Changes to a minibinder against a Deinococcus endonuclease

The target was an endonuclease from Deinococcus, possibly one domain of it: MAISLHQVQRIKEAYAAGELDPGIAQSAGVSIATAKRYRQKLGLKTNSVTALRGEEGEQLVAEAARARGLSVVMRPTNNDKSDFVIQGQRVDVKATMQLADGSWRFRLPRERRSFYGGYTYPKDYAADCELVVLVALRAFGAPDFYLLPTHDLPLDVRIRAGGPYDVIRNDWSLLDMHLLALSA

The starting design was a 90-residue minibinder: PEEIDESSDEELTDEEIVRYIKQSLSLPPEERPDFLERLFFVALRRSKKKLTDETIERMAKKFIYMLLLRLPDEDVSKTMEKVAERLRKM

Co-folded model of the target and the binder:
């Protein structure tokens, strides 16, 4: 459905003020789906830091893996998830921006919400994927990648220069190992 | 923690290695790295695999992952410093 020029201007103004799609929709008097569609038509990236990091993280992982000659398959699904496979192994990606103290914190909760957010249920990373790729983003400079097996995955991973994760920084060899047998 | 049987020639399973790693938390923090270094080299000696440089590197990296998933950062760092130093002497 076409919207008025006034509604489009309200979308632009709400976006410029930093509002997310629900807030844009409320400000412009349109549905959330319409606000999202017109924001995208205007070439405006979401103000959602979490959604932007997720999309950026997946693209960066795909680029890094392909640069190493690894097989990457990304298949969109109807539930807003992609089927992300590297060298035949299912991969989930978690990206975060460097904190002020120079570290990165990745929260890997054991619960996830239903599609509509009405309840939570346990997330079993090992049932959903074989690997998690942690993407350590920087305001300036290249990201770093940390591959972890999903069995016994900690709820909270803190990475700092000089810490024990340094030994696996940008190490993609987990894809060549049978480390998934650690759970057997 | 349970004493590692250094006289056995039977290969340690991944489950046994993980069990020892978890049990190391019952030790005082200052004793954990020495225990864990010993665990790695007992596992290496009792391995049935050909111990090429590549195989040793894979076993060490697998051990790093086992530690990272289960121990505080300081324990992992100190243990791997000891393991790396001893591997260089081989």
């Amino acid at each position: 459905m076409a919207i008025s020029l006034h509604q489009v201007q309200r979308i632009k103004e709400a976006y410029a003020a930093g509002e997310l799609d629900p807030g844009i929709a409320q400000s412009a008097g349109v549905s959330i789906a319409t606000a999202k569609r017109y924001r995208q038509k205007l070439g405006l990236k979401t103000n959602s830091v979490t959604a932007l990091r997720g999309e950026e993280g997946e693209q960066l992982v795909a680029e890094a893996a392909r640069a190493r000659g690894l097989s990457v398959v990304m298949r969109p699904t109807n539930n807003d998830k992609s089927d992300f496979v590297i060298q035949g192994q299912r991969v989930d990606v978690k990206a975060t921006m460097q904190l002020a103290d120079g570290s990165w914190r990745f929260r890997l909760p054991r619960e996830r919400r239903s599609f509509y957010g009405g309840y939570t249920y346990p997330k079993d990373y090992a049932a959903d994927c074989e690997l998690v790729v942690l993407v350590a983003l920087r305001a300036f400079g290249a990201p770093d990648f940390y591959l972890l097996p999903t069995h016994d995955l900690p709820l909270d991973v803190r990475i700092r220069a000089g810490g024990p994760y340094d030994v696996i920084r940008n190490d993609w060899s987990l894809l060549d190992m049978h480390l998934l047998a650690l759970s057997a | 923690p349970e004493e590692i049987d250094e006289s056995s020639d039977e290969e340690l399973t991944d489950e046994e290695i993980v069990r020892y790693i978890k049990q190391s938390l019952s030790l005082p923090p200052e004793e954990r790295p020495d225990f864990l270094e010993r665990l790695f080299f007992v596992a290496l000696r009792r391995s049935k695999k050909k111990l090429t440089d590549e195989t040793i590197e894979r076993m060490a990296k697998k051990f790093i992952y086992m530690l990272l998933l289960r121990l505080p950062d300081e324990d992992v760092s100190k243990t791997m410093e000891k393991v790396a130093e001893r591997l260089r002497k081989m």

No assay was run: every structure and outcome here came from computational prediction.

The binder lay against the target's C-terminal region, mainly through its third helix. Binder Tyr65 hydrogen-bonded to the backbone of target Leu147 and packed among Leu148, Pro149, Ile168 and Leu174. Nearby, binder Ile64, Leu68 and Leu69 covered more nonpolar surface, while binder Lys61 and Arg70 formed salt bridges with target Asp171 and Asp152, respectively. From helix 4, binder Asp73 and Val76 rested on target Pro164. Each step changed the binder and was compared with the parent sequence, the best design up to that point.

Step 1. The short version for p.Glu57Ala, in helix 3: likely better binding. Neither glutamate nor alanine held a steady contact with the target, so the contacts did not explain the gain. Alanine favors helices and the change removed a negative charge, either of which might have helped indirectly. The change was carried forward.

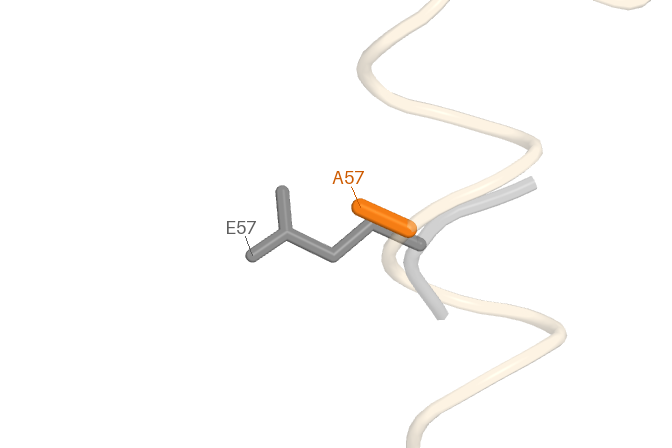
Binder p.Glu57Ala, with no target residue near enough to draw; in the close-ups, old side chains are gray, new ones orange and target residues blue. Here and below, any dashes link polar atoms that lie close in one sampled model; the discussion ignores those that don't recur across predictions.

Step 2. With p.Lys61Glu, p.Lys62Met and p.Arg70Tyr introduced into helix 3, binding was predicted to weaken sharply. No reliable placement on the target emerged. In the parent, binder Lys61 had paired with target Asp171 and hydrogen-bonded to Ser173, binder Lys62 had lain against target Leu179 and Leu182, and binder Arg70 had paired with target Asp152. Removing both salt-bridging charges and putting an acid near Asp171 was a plausible cause, though the changes could not be separated. None was kept.

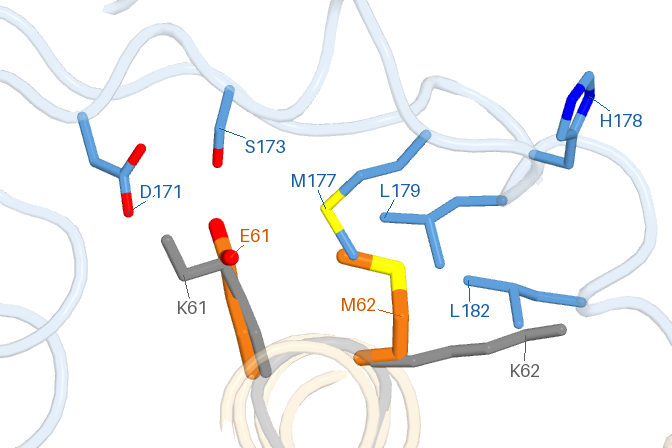
Binder p.Lys62Met and p.Lys61Glu, overlaid on the parent's pose, near target Asp171, Ser173, Leu179 and Leu182.

Step 3. Entry for p.Lys62Met, p.Tyr65Leu and p.Arg70His: relative to the parent sequence, predicted binding deteriorated. Binder Met62 spread over target Leu174, Met177, Leu179 and Leu180. Binder Leu65 still met target Pro149 and Leu174, but no longer reached Ile168 and had no hydroxyl to offer the Leu147 backbone. Binder His70 replaced the salt bridge to target Asp152 with a hydrogen bond, and binder Lys61 left target Met177. The new nonpolar packing apparently did not repay these losses, and the parent stayed.

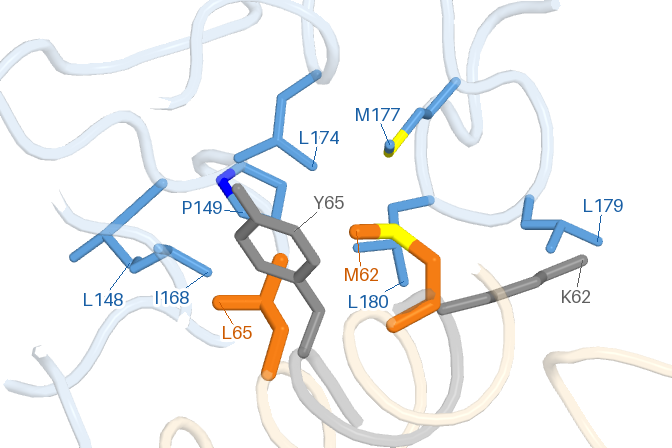
Binder p.Tyr65Leu and p.Lys62Met among target Pro149, Ile168, Leu174, Met177, Leu179 and Leu180.

Step 4. For p.Ile64Leu with p.Leu69Tyr, both in helix 3, the short version was likely better binding. Binder Leu64 sat on target Val167 as isoleucine had. Binder Leu69 had rested only on target Pro149, whereas Tyr69 hydrogen-bonded to that residue's backbone and covered the loop at Asp152, Leu153 and Pro154. The binder shifted, and its Met80 came off target Pro164 and Val167. A broad ring with a polar tip seemed suited to this loop, although the two changes were not tested apart. Both entered the parent sequence.

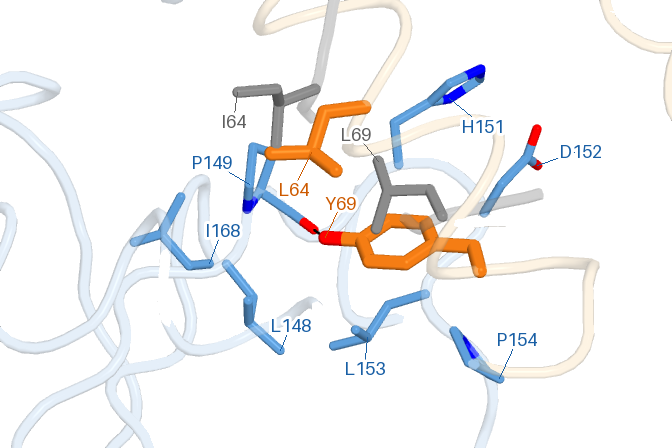
Binder p.Leu69Tyr and p.Ile64Leu beside target Pro149, Asp152, Leu153, Pro154 and Ile168.

Step 5. When p.Asp9Glu, p.Leu12Met and p.Asp73Asn were introduced, binding was expected to become much weaker. The complex could not be modelled with confidence. Binder positions 9 and 12 lay in a loop with no lasting target contact, while binder Asp73 had rested on target Pro164. Losing an acid near the start of helix 4 might have unsettled that helix, but the contacts offered no clear cause. The set was dropped.

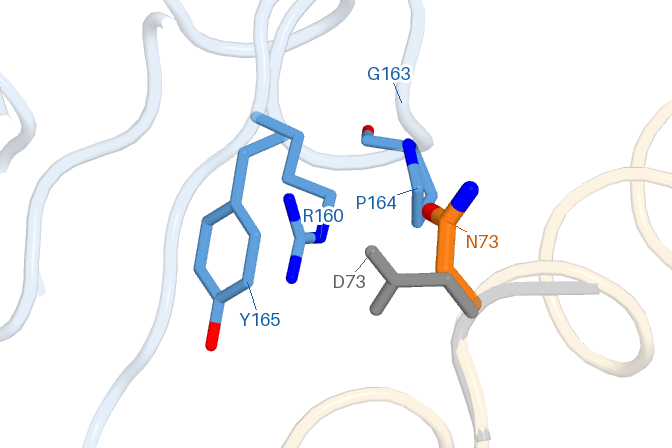
Binder p.Asp73Asn, overlaid on the parent's pose, near target Arg160, Gly163, Pro164 and Tyr165.

Step 6. Entry for p.Leu64Ile, p.Arg70His and p.Asp73Asn: against the parent sequence, modelled binding fell steeply. Binder Ile64 and Asn73 kept their respective contacts with target Val167 and Pro164. Binder His70 still touched target Asp152, but the salt bridge was gone and the pose moved. Histidine is shorter than arginine and mostly neutral, which made it a suspect, as was the asparagine shared with step 5. The parent was retained.

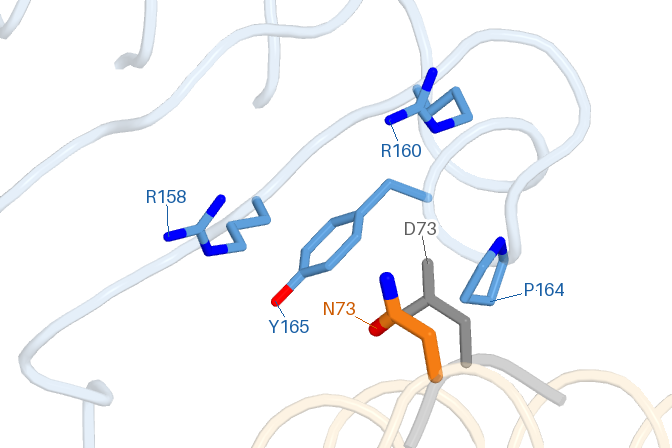
Binder p.Asp73Asn with target Arg158, Arg160, Pro164 and Tyr165.

Step 7. The short version for p.Lys49Glu, p.Leu64Ile and p.Val76Ala: likely better binding. Binder position 49, in a loop, stayed clear of the target. The restored binder Ile64 only grazed target Val167 and Ile168, and binder Ala76 kept the contact with target Pro164. Meanwhile, binder Leu68 gained target Ile168 and binder Met80 regained target Val167. A smaller residue at 76 may have let the helices settle more snugly, but no single change could be credited. All three were carried forward.

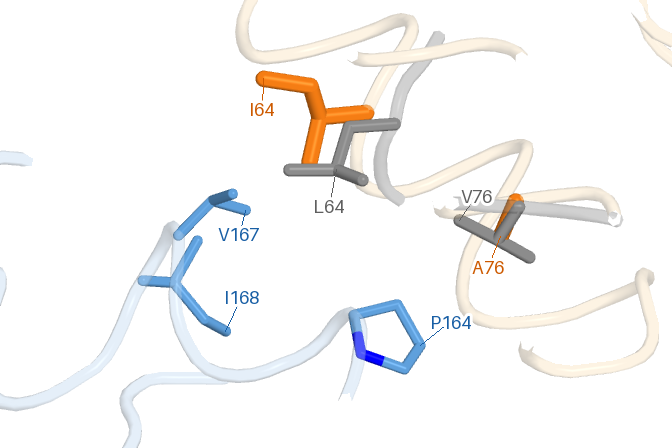
Binder p.Leu64Ile and p.Val76Ala facing target Pro164, Val167 and Ile168.

Step 8. With p.Tyr69Leu and p.Ser77Val introduced, binding was predicted to weaken greatly. No dependable pose was found. Binder Tyr69 had covered target Leu148 and the loop from Asp152 to Pro154 while bonding to the Pro149 backbone, and binder Ser77, in helix 4, had brushed target Gly163 and Pro164. Leucine could not make that hydrogen bond, yet earlier designs had docked with Leu69, so the branched Val77 may also have contributed. Neither change was kept.

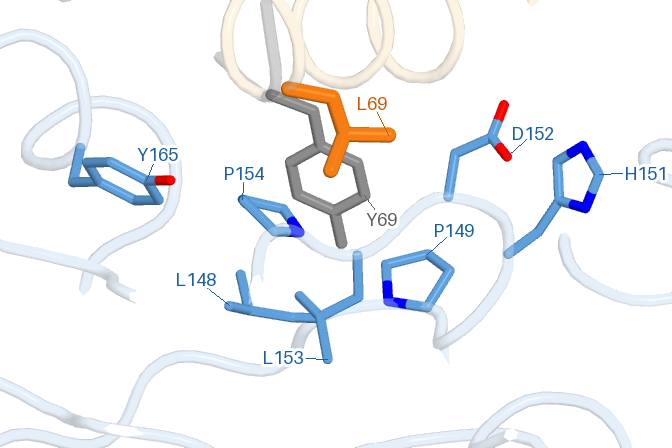
Binder p.Tyr69Leu, overlaid on the parent's pose, near target Leu148, Pro149, Asp152, Leu153 and Pro154.

Step 9. Entry for p.Arg58Gln, p.Lys61Thr and p.Ser77Met: predicted binding deteriorated severely. In the parent, binder Arg58 had lain along target His178, Leu179 and Leu182, and binder Lys61 had paired with target Asp171. The variant docked differently, with its Gln58 and Thr61 on target Pro164 and its Met77 on target Asp152. Losing both long basic side chains may have released this end of helix 3, and the new contacts did not compensate. The parent stayed.

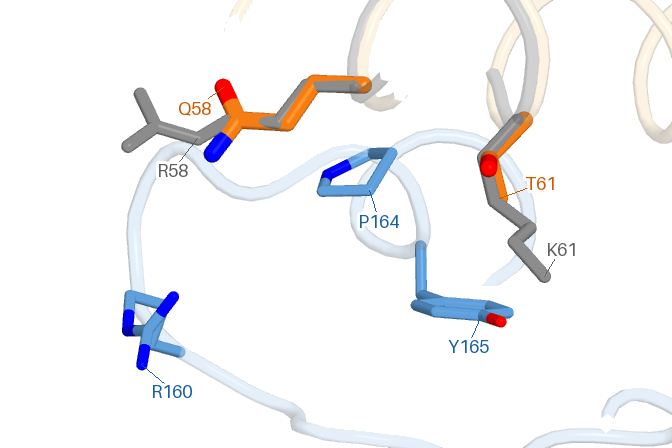
Binder p.Lys61Thr and p.Arg58Gln, with the old binder overlaid on the new pose, near target Arg160, Pro164 and Tyr165.

Step 10. The short version for p.Tyr69Ile alone: likely much worse binding. Binder Ile69 reached target Leu148 and Leu153, but lost Asp152, Pro154 and the hydrogen bond to Pro149. Binder Tyr65 also lost its bond to target Leu147, and binder Ala76 left target Pro164. A new salt bridge from binder Lys22 to target Asp152 and a backbone hydrogen bond from binder Leu68 to target Tyr165 did not make up the difference. This isolated change suggested that Tyr69 helped seat its neighbors as well as itself, and the tyrosine was retained.

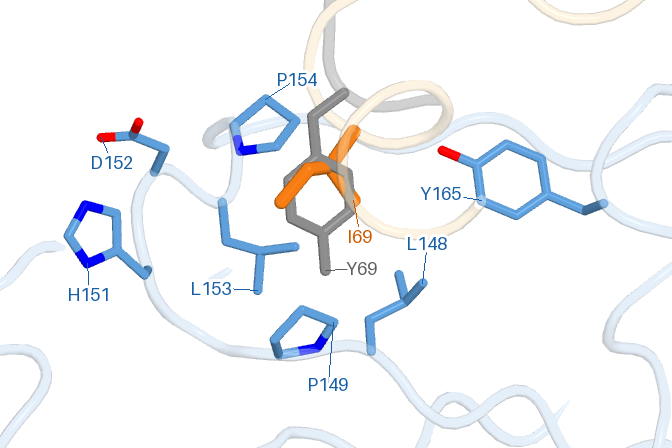
Binder p.Tyr69Ile beside target Leu148, Pro149, Asp152, Leu153 and Pro154.

Step 11. Once p.Leu68Ile and p.Arg70Ala were introduced, binding was expected to weaken. Binder Ile68 held target Pro164 and Tyr165 but lost Ile168, perhaps because isoleucine branches closer to the backbone. Binder Ala70, short and uncharged, lost target Asp152 altogether, and the pose shifted. Either loss could have accounted for the decline. Both changes were discarded.

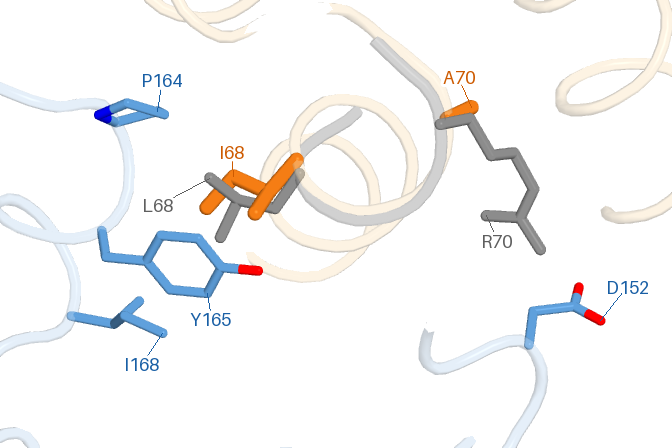
Binder p.Leu68Ile and p.Arg70Ala with target Asp152, Pro164, Tyr165 and Ile168.

Step 12. Entry for p.Lys62Glu and p.Tyr65Ala: computed binding fell far below that of the parent sequence. The binder could not be placed reliably. Its Lys62 had only skimmed target Leu182, whereas its Tyr65 had filled the space among target Leu148, Pro149, Ile168 and Leu174 and bonded to Leu147. Emptying that space seemed the likelier cause, though the charge reversal at 62 could not be excluded. Neither change was kept.

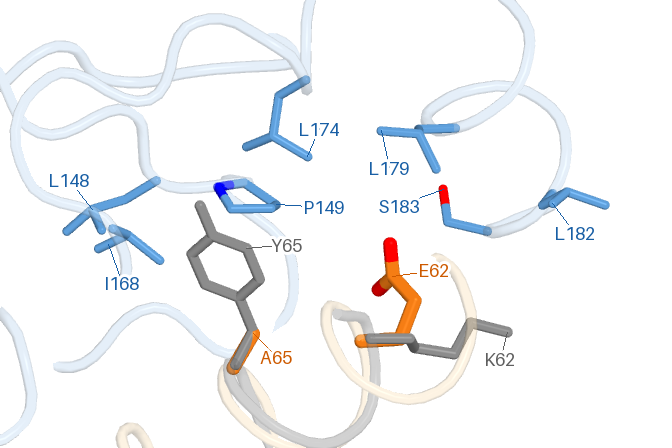
Binder p.Tyr65Ala and p.Lys62Glu, overlaid on the parent's pose, near target Leu148, Pro149, Ile168, Leu174 and Leu182.

Step 13. For p.Glu49Ser with p.Tyr69Val, the short version was likely much worse binding. Binder position 49 remained off the target, and binder Val69 held none of the tyrosine's contacts. The pose slid and, as in step 10, binder Tyr65 lost its bond to target Leu147 while binder Ala76 left target Pro164. The repeated pattern pointed to position 69, where valine was probably too short to reach the target loop. The parent stood.

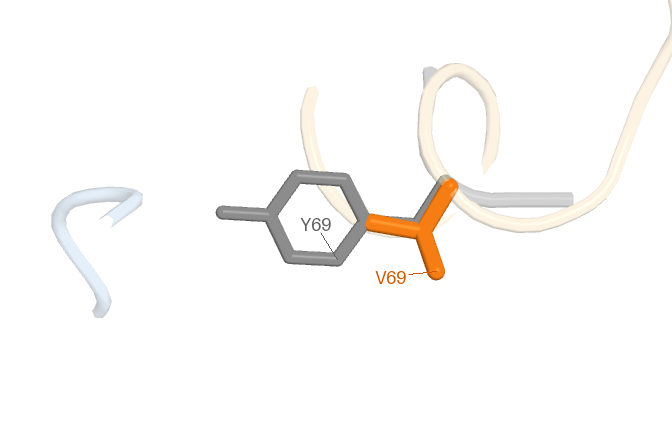
Binder p.Tyr69Val, with the old binder overlaid on the new pose and no target residue near enough to draw.

Step 14. With p.Lys61Tyr and p.Arg70His introduced, binding was predicted to weaken drastically. No trustworthy pose remained. As in step 2, the changes removed the binder's charged partners for both target Asp171 and Asp152. This time no acid was added, suggesting that the loss of the positive charges could be damaging enough, though the bulk of Tyr61 might also have mattered. The pair was dropped.

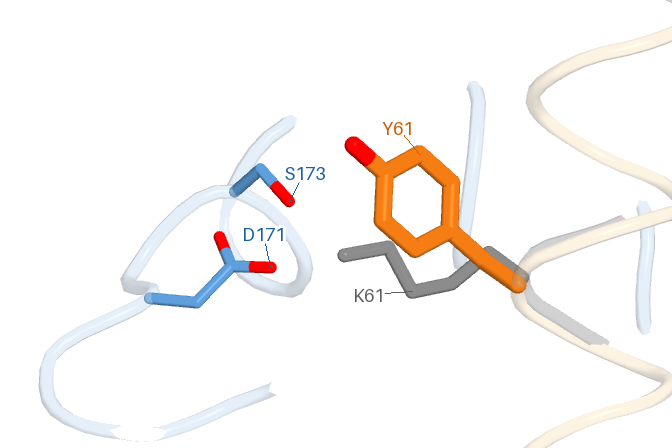
Binder p.Lys61Tyr, overlaid on the parent's pose, near target Asp171 and Ser173.

Step 15. Entry for p.Asp73Trp and p.Ser77Ile, both in helix 4: predicted binding deteriorated sharply. The binder adopted another pose, in which its Trp73 left target Pro164, covered Leu148, Asp152, Leu153, Pro154 and Tyr165, and hydrogen-bonded to the backbone of His151 and Asp152. Binder Ile77 moved onto target Pro164 and Tyr165. The tryptophan thus took much of the surface that binder Tyr69 had used, so its extensive contacts probably replaced the old arrangement instead of adding to it. Neither change was kept.

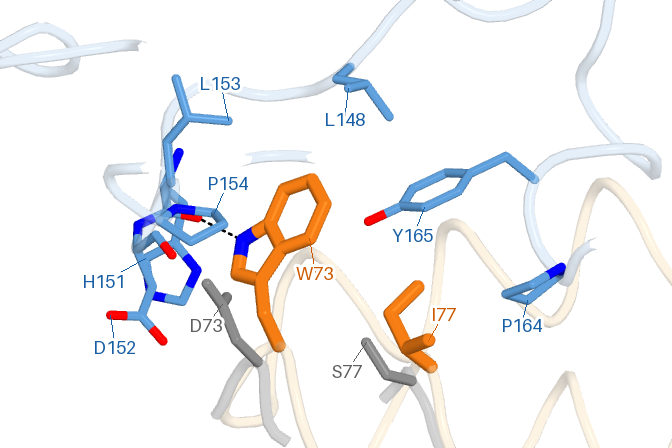
Binder p.Asp73Trp and p.Ser77Ile, with the old binder overlaid on the new pose, near target Leu148, His151, Asp152, Pro154, Pro164 and Tyr165.

Step 16. The short version for p.Pro1Met, p.Ile64Phe and p.Ala84Met: likely far worse binding. The binder's first residue stayed away from the target. Its Phe64 pressed on target Tyr165, Val167 and Ile168, where isoleucine had made only light contact, and its Met84, in helix 4, newly reached target Gly163 and Pro164. These contacts belonged to a different pose, suggesting that the original one had too little room for the added bulk. The parent was retained.

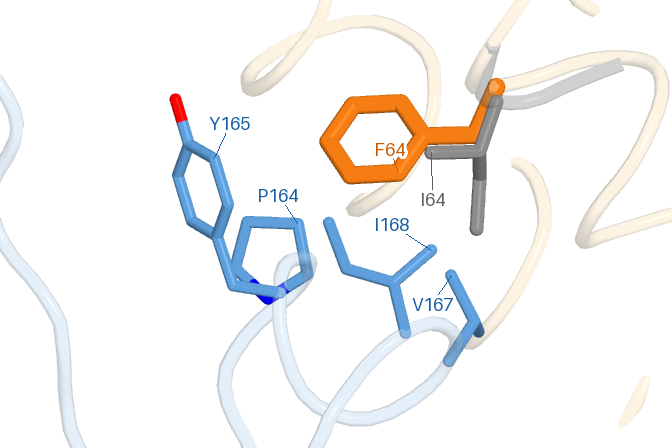
Binder p.Ile64Phe, with the old binder overlaid on the new pose, near target Pro164, Tyr165, Val167 and Ile168.

Step 17. When p.Glu54Leu was introduced into helix 3, binding was expected to stay about the same. Binder Glu54 had brushed target His178, and Leu54 brushed target Met177 instead. At this rim of the interface, neither side chain seemed engaged enough for its chemistry to matter. The change was not carried forward.

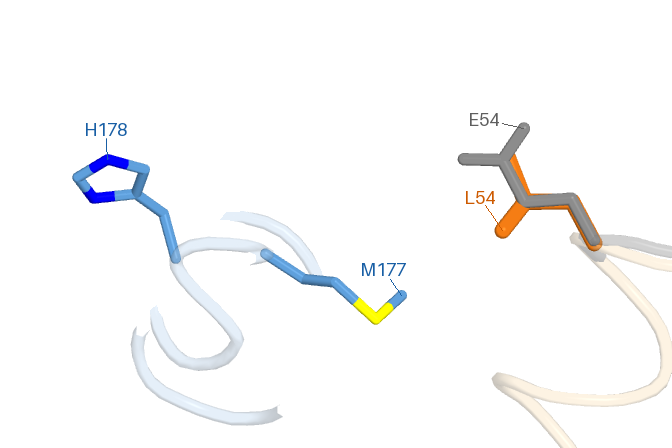
Binder p.Glu54Leu beside target Met177 and His178.

Step 18. Entry for p.Lys62Tyr: relative to the parent sequence, modelled binding dropped steeply. Binder Lys62 had made only glancing contact with target Leu182, while Tyr62 held no steady contact and the pose moved. So small a lost contact did not explain so large a decline; the lysine's charge or flexibility may have mattered. The lysine stayed.

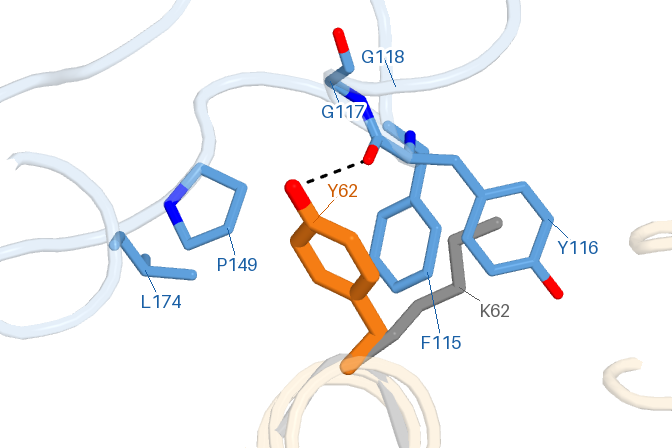
Binder p.Lys62Tyr, with the old binder overlaid on the new pose, near target Phe115, Tyr116, Pro149 and Leu174.

The best design overall came from step 7 and differed from the start by p.Lys49Glu, p.Glu57Ala, p.Leu69Tyr and p.Val76Ala. Its interface was modelled with confidence, and it was predicted to bind far better than the starting design.

The final sequence was: PEEIDESSDEELTDEEIVRYIKQSLSLPPEERPDFLERLFFVALRRSKEKLTDETIARMAKKFIYMLLYRLPDEDASKTMEKVAERLRKM

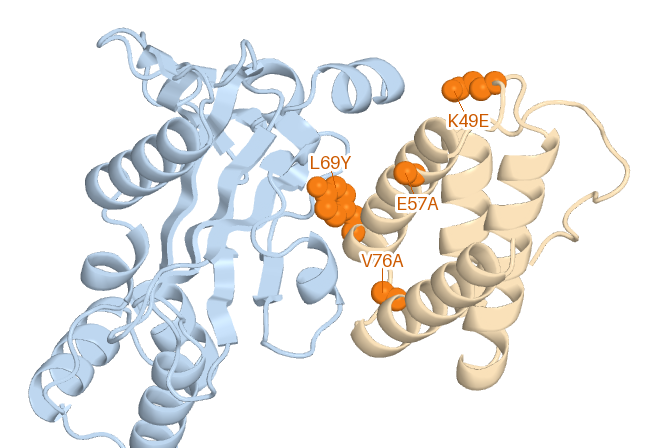
The final complex, with the target pale blue, the binder pale orange and the side chains that differ from the start as orange spheres.

For this target, the predictions favored a helix carrying tyrosines at binder positions 65 and 69, each combining nonpolar packing with a hydrogen bond to the target backbone, at Leu147 and Pro149 respectively. Between them, binder Leu68 fitted target Pro164, Tyr165 and Ile168. Long basic side chains were favored on either side: binder Lys61 for target Asp171, Arg70 for target Asp152, and Arg58 along target His178, Leu179 and Leu182. In helix 4, binder Asp73, Ala76 and Met80 gathered around target Pro164.

The predictions disfavored aliphatic replacements for either tyrosine, loss of the salt bridges, and added bulk at binder positions 62, 64, 73 and 77, even where it brought new contacts. Most of this evidence came from grouped changes; the clearest single-change results supported keeping binder Tyr69 and Lys62, with Ala57 preferred over glutamate.